Client: The target is a glutaredoxin from Mycoplasmatota, possibly a single domain of it: MSKLYMLTKPNCPNCSKLKLYLKTALHDQYKDDITIIDKEENYDLFFKMVKQHMVLALPVLIKDDDVLIDVSPQKVKAFLEKYTKKANE
The starting design is an 89-residue minibinder: NREKKEKMVEVLVHLLEKVEESNLSDSDKAELEKIISSAASDVKKYEGGGLVKAAYKFYRKASIYAKGDPELLKLAKKAMKDMLSILRQ

Predicted complex (target, then binder):
Amino acid sequence: MSKLYMLTKPNCPNCSKLKLYLKTALHDQYKDDITIIDKEENYDLFFKMVKQHMVLALPVLIKDDDVLIDVSPQKVKAFLEKYTKKANE
Amino acid sequence: NREKKEKMVEVLVHLLEKVEESNLSDSDKAELEKIISSAASDVKKYEGGGLVKAAYKFYRKASIYAKGDPELLKLAKKAMKDMLSILRQ
Repeated sequence: MSKLYMLTKPNCPNCSKLKLYLKTALHDQYKDDITIIDKEENYDLFFKMVKQHMVLALPVLIKDDDVLIDVSPQKVKAFLEKYTKKANE
Repeated sequence: NREKKEKMVEVLVHLLEKVEESNLSDSDKAELEKIISSAASDVKKYEGGGLVKAAYKFYRKASIYAKGDPELLKLAKKAMKDMLSILRQ
């Protein structure tokens, strides 16, 4: 029901690293589960999310009130598994 | 007060944009961005007097890296004062 968001911006090496991890190591299996909000592509929604969750570190994953700032591979995988549970679940 | 915290985060977003536009070294910009992000985290988690302390802590840390750019130092001090003013409302 609620969406899982990733906040990003251009010229963000850690944003690029997370996107690469999702595409390669996780085989794009979550691409349809993640809504990417980029600062330059959708500033109004980006800024609303920043204010709502009071987070300025990027990239960040957000599901409802749960905010993952430390986007290490292990924590990212656990966060996605927790909130997406695959469609056939 | 949620509304006040959102206004304080907005102050920090504005300052972050000024840091990105500044002539500081990439290293000094990175440190200021960490300090500003940490201030947003403090705003999220603290209440009352803790928010006042967070505003002062933000400026004490930020001034170390902003003093190489006098206009940015003035903006960092203004950001602290604006956050304190929001808290008095």
How does it sit?

Consultant: All structures and binding effects here are model predictions, not experimental findings. The binder presents its first two helices. From the first, R2, K5 and V9 lie against the target's M54, with R2 also hydrogen-bonding to the backbone of its Q52. The binder's E10 and V13 meet target F47, E17 hydrogen-bonds to target Y43, and E20 forms salt bridges with target K9 and K39. From the second helix, S37 and A40 rest on target L56, while K44 contacts target M54 and hydrogen-bonds to the backbone of target H53. Each mutant is built on and compared with the reference, the best design so far.

Client: Would you expect V43->P to loosen the binder's hold?

Consultant: Yes, the predicted hold loosens greatly. The binder's V43 only grazes target M54, yet the mutant has no reliable placement. Proline lacks the backbone NH that a helix needs, so it probably distorts the second helix just beside K44.

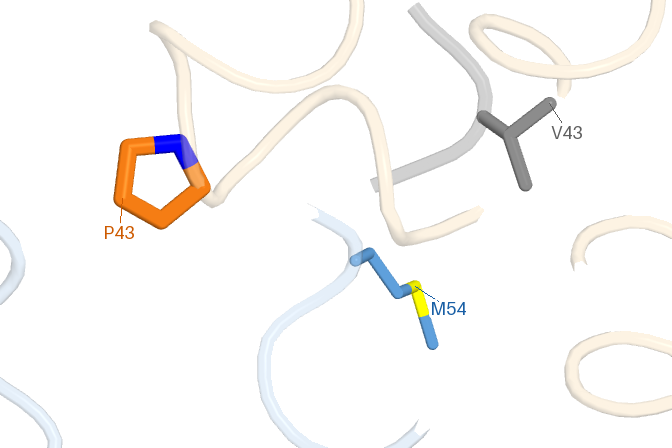
V43->P laid onto the earlier design's pose near target M54, with the old side chain gray, the new one orange and target residues blue. These views use one predicted model apiece and draw its polar contacts as dashes; the description keeps to bonds found in a majority of the models.

Client: Does V9->S give the target a stronger partner than the reference?

Consultant: No, a far weaker one in the model. Valine sits against target M54, and with serine the binder has no dependable pose. A small polar group probably leaves that greasy methionine poorly covered.

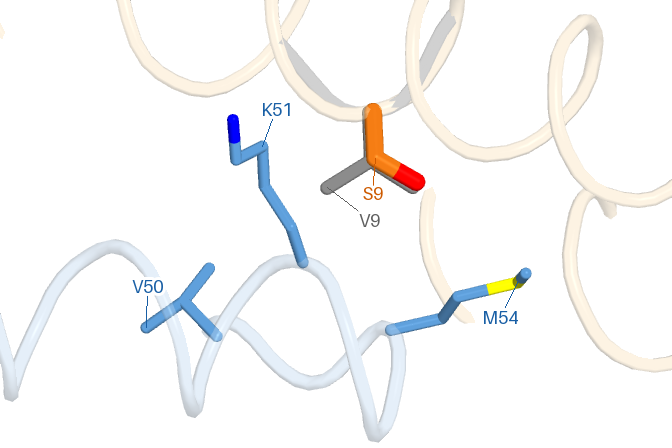
V9->S laid onto the earlier design's pose, with target V50, K51 and M54.

Client: Is binding lost with L12->I?

Consultant: Yes, predicted binding declines steeply. L12, in the first helix, hardly reaches target L56, so its contacts don't explain why the mutant's placement becomes uncertain. Isoleucine branches closer to the backbone and may disturb the binder's own packing.

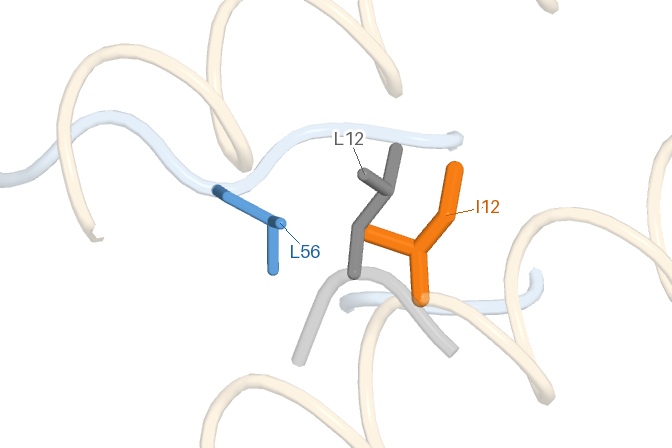
L12->I beside target L56.

Client: Identify the impact of E6->D on binding strength.

Consultant: Computed strength decreases sharply, and no convincing pose remains. E6 merely brushes target K51 and M54. Aspartate keeps the charge but is shorter and less suited to a helix, either of which might matter.

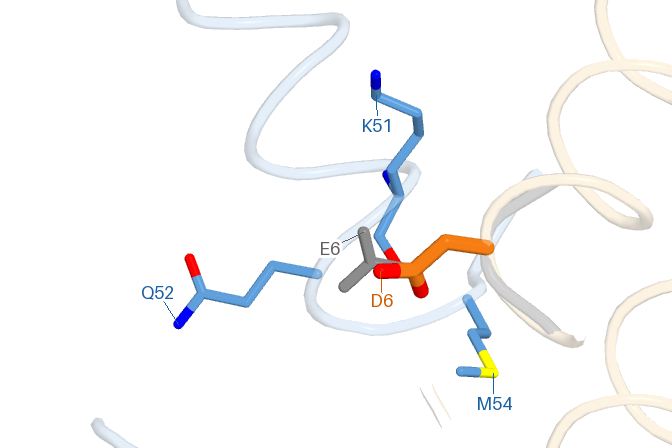
E6->D laid onto the earlier design's pose, with target K51, Q52 and M54.

Client: Any binding penalty from A40->V?

Consultant: None predicted, and no real bonus either. Alanine touches target L56, and valine adds target M54 and V55. The binder's V9 also gains target K51 and its L16 gains target L56, but E10 leaves target F47 and E20 loses its salt bridge to target K9. These changes seem to cancel, and the reference keeps alanine.

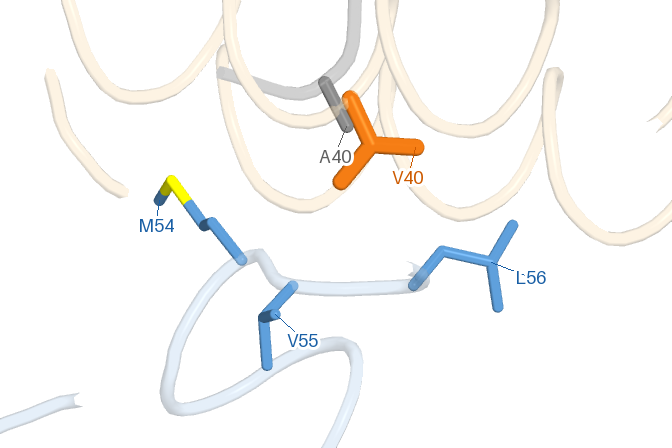
A40->V with target M54, V55 and L56.

Client: Should I expect a looser hold from I36->Y?

Consultant: Yes, much looser in the prediction. I36, in the second helix, just skims target L56, and the tyrosine mutant cannot be placed with confidence. A bulky ring with a hydroxyl may fit badly among the binder's own side chains.

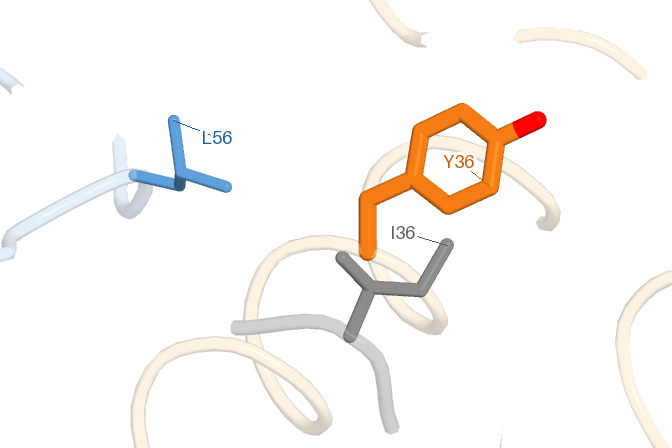
I36->Y beside target L56.

Client: Does R2->G make a stronger partner?

Consultant: No, the model makes it far weaker, with no trustworthy pose. Arginine reaches the backbone of target Q52 and lies along target M54. Glycine has no side chain for either job and may also fray the start of the helix.

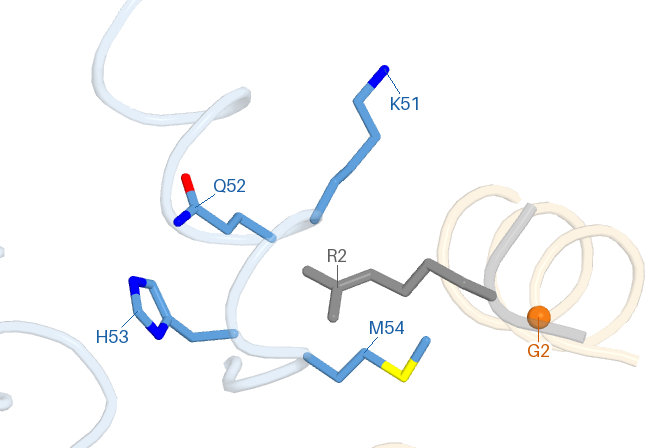
R2->G with target K51, Q52, H53 and M54.

Client: Is binding lost with K44->V?

Consultant: Yes, predicted binding falls heavily and the pose becomes doubtful. Lysine can lay its carbon chain on target M54 while its amine reaches the backbone of target H53. Valine is short and has no polar tip, so it probably cannot fill this double role.

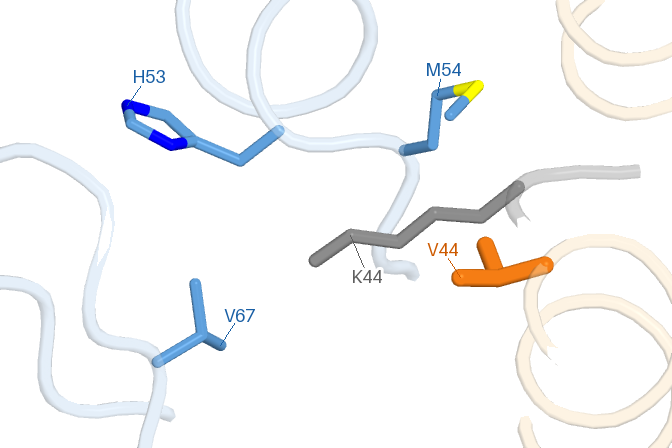
K44->V with target H53, M54 and V67.

Client: What does V9->I do to binding strength?

Consultant: Predicted strength increases. Valine contacts only target M54, whereas isoleucine also reaches target V50 and K51. The binder's E10 now lies against K51 too and forms a salt bridge with it. One extra carbon seems to fill the space better while keeping the position nonpolar. This mutant becomes the reference.

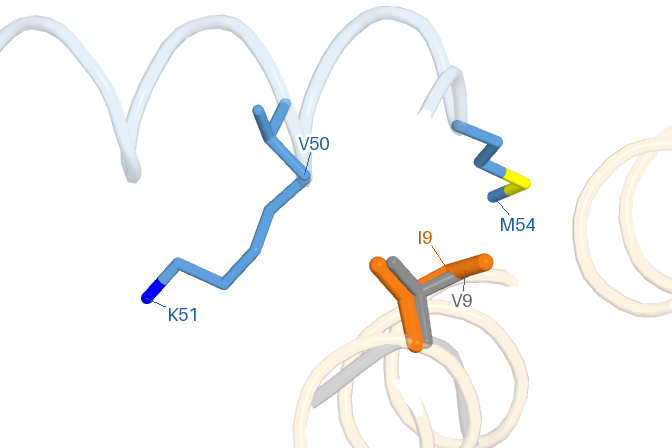
V9->I with target V50, K51 and M54.

Client: Any penalty from I36->Y on this reference?

Consultant: Yes, a large predicted penalty again. This time there is a pose, in which tyrosine only grazes target L56, as isoleucine does, and the binder's L12 gains contact with L56. That doesn't account for the drop, so a poor fit within the binder remains a plausible guess.

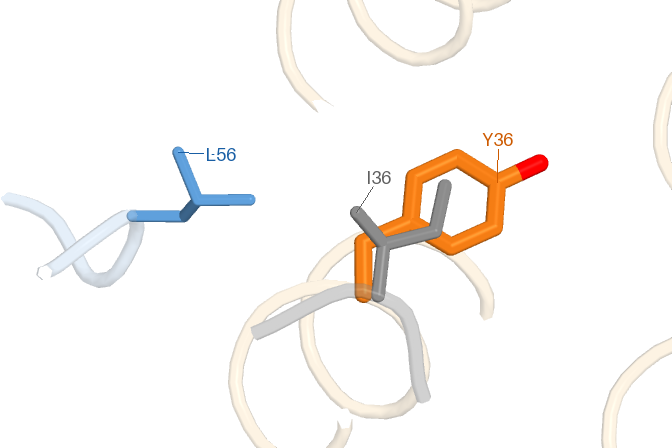
I36->Y in the design carrying I9, beside target L56.

Client: Would you expect K5->Y to loosen the hold?

Consultant: Yes, the modelled hold loosens severely, leaving no credible placement. The binder's K5 lies against target M54. Aromatic rings often pair well with methionine, but this spot may need a slender, flexible chain.

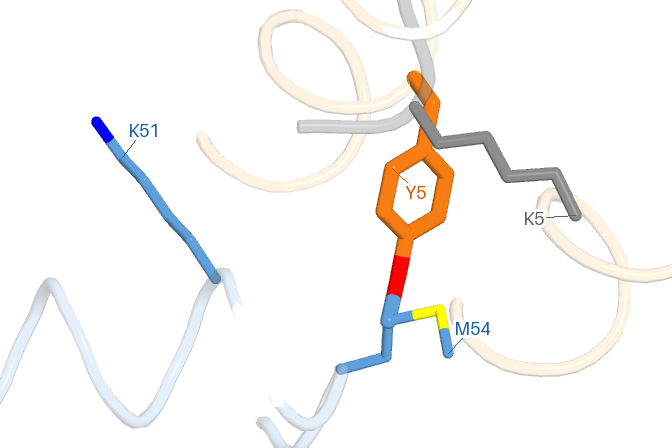
K5->Y with target K51 and M54.

Client: Does E10->Y give the target a stronger partner?

Consultant: No, a much weaker one is predicted, and its pose is uncertain. In the reference, glutamate contacts target K51 and pairs with its positive charge. Tyrosine gives up that pairing and adds bulk, and either could be responsible.

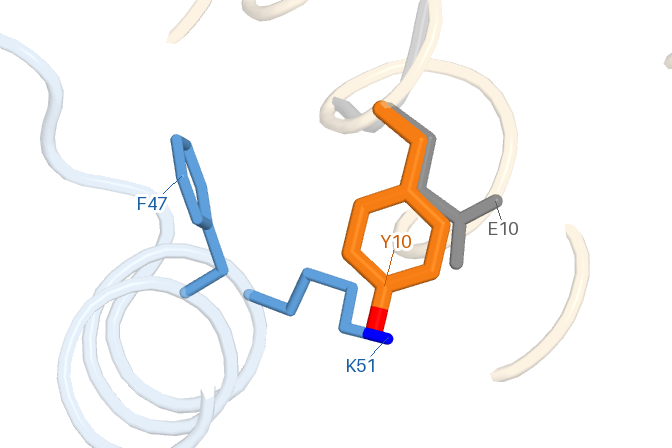
E10->Y laid onto the earlier design's pose, with target F47 and K51.

Client: Is binding lost with K44->L?

Consultant: Yes, computed binding declines drastically, with no reliable pose. Leucine suits a helix better than valine and could in principle cover target M54, but it cannot replace lysine's hydrogen bond to the backbone of target H53. The two results suggest that nonpolar contact alone is insufficient here.

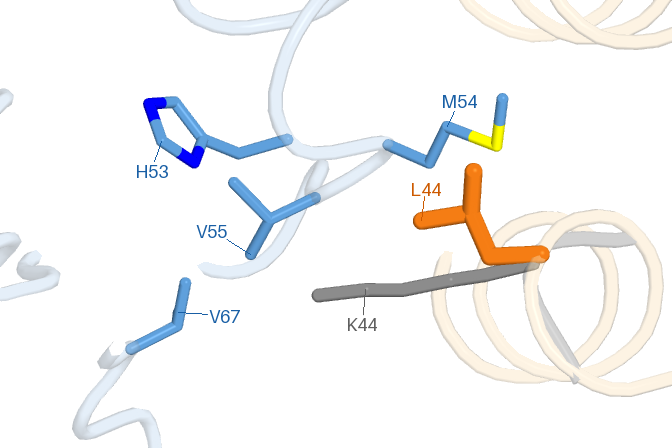
K44->L laid onto the earlier design's pose, with target H53, M54, V55 and V67.

Client: Identify the impact of I36->L.

Consultant: Binding strength increases in the model, and the edit joins I9 in the reference. Leucine stays at the fringe of target L56, like isoleucine, while the binder's L16 gains contact with L56 and S37 loses it. The benefit is probably indirect: leucine favors helices and may settle this one without tyrosine's bulk.

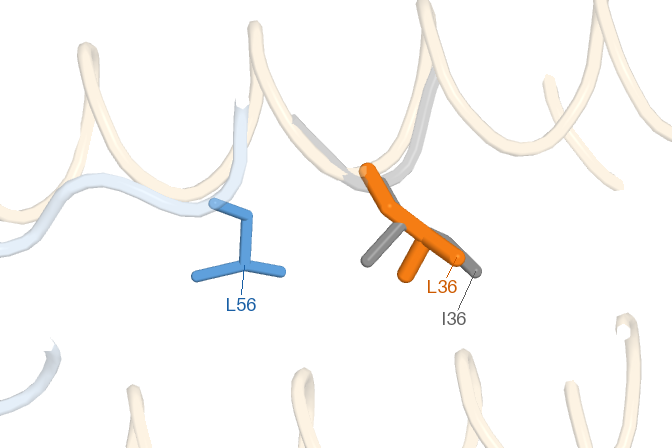
I36->L beside target L56.

Client: Any binding penalty from V13->F?

Consultant: None; the prediction is a bonus. In the reference, valine touches target F47 and L56. Phenylalanine keeps both and adds target K39, Y43, F46 and V50. The binder's E17 also settles against target K39 and Y43, though L16 leaves target L56. The ring appears to fill a broad, aromatic-rich patch that valine only partly covers. The reference now carries F13 as well.

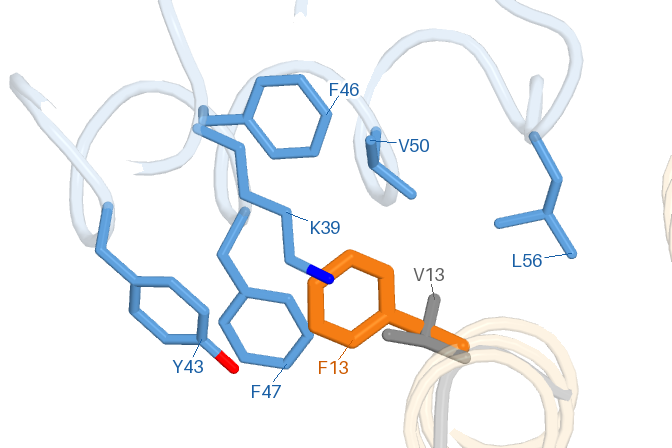
V13->F with target K39, Y43, F46, F47, V50 and L56.

Client: Would you expect I9->W to loosen the hold?

Consultant: Yes, it is predicted to loosen. Tryptophan keeps isoleucine's contacts with target V50, K51 and M54, adds target F47, V55 and L56, and hydrogen-bonds to the V55 backbone. The binder's E10 regains a salt bridge with target K51, while F13 loses target K39. More contact need not mean a better fit: the large ring may crowd the site and shift F13. Isoleucine stays.

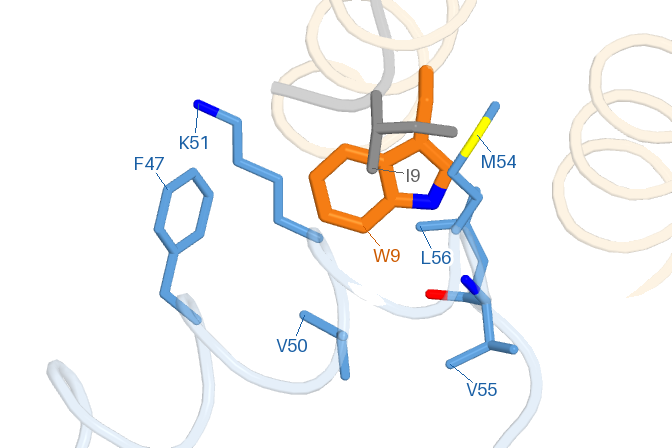
I9->W with target F47, V50, K51, M54, V55 and L56.

Client: Does E17->M make a stronger partner than the reference?

Consultant: No, a weaker one by prediction. Glutamate rests against target K39 and Y43, forming a salt bridge with the first and a hydrogen bond with the second. Methionine only brushes Y43, and the binder's F13 loses target K39 and V50. Those polar links probably help seat the neighboring ring, so E17 stays.

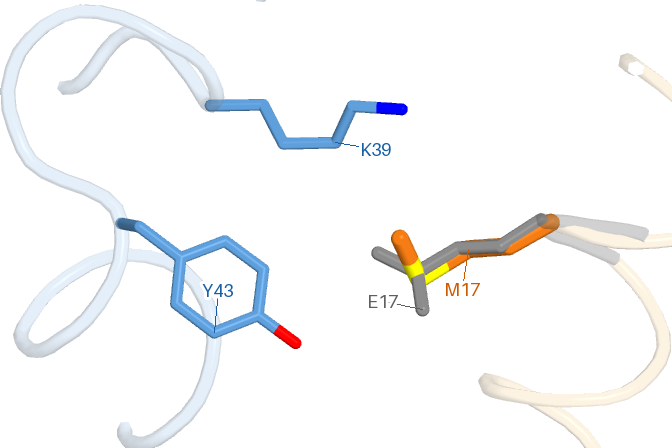
E17->M with target K39 and Y43.

Client: Which design comes out best overall?

Consultant: The one carrying V9->I/I36->L/V13->F, with a confidently modelled interface and far better predicted binding than the start: NREKKEKMIEVLFHLLEKVEESNLSDSDKAELEKILSSAASDVKKYEGGGLVKAAYKFYRKASIYAKGDPELLKLAKKAMKDMLSILRQ

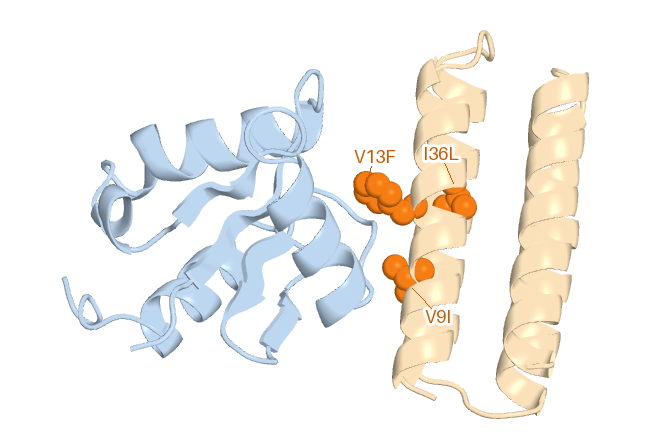
The final complex, with the target pale blue, the binder pale orange and the side chains that differ from the start as orange spheres.

Client: What does this target want from a binder?

Consultant: The predictions favor a nonpolar center with well-matched side-chain sizes. That means phenylalanine at binder position 13, against target Y43, F46, F47, V50 and L56, and isoleucine at binder position 9, against target V50, K51 and M54, where serine seems too small and polar and tryptophan too large. Leucine is preferred at binder position 36, and position 40 accepts alanine or valine.

Around that center, they favor long, charged side chains. The binder's R2, K5 and K44 flank target M54, with R2 and K44 also bonding to the target's backbone. The binder's E6 and E10 lie by target K51 and F47, and E17 engages target K39 and Y43. E20 pairs with target K9 and K39, though no mutant tests it.

The predictions argue against proline in the second helix, tyrosine at binder positions 5, 10 or 36, and trading the polar tips of R2, E17 or K44 for side chains that cannot hydrogen-bond. They also call for care with mild-looking swaps such as L12->I and E6->D, since a residue that scarcely meets the target can still matter greatly.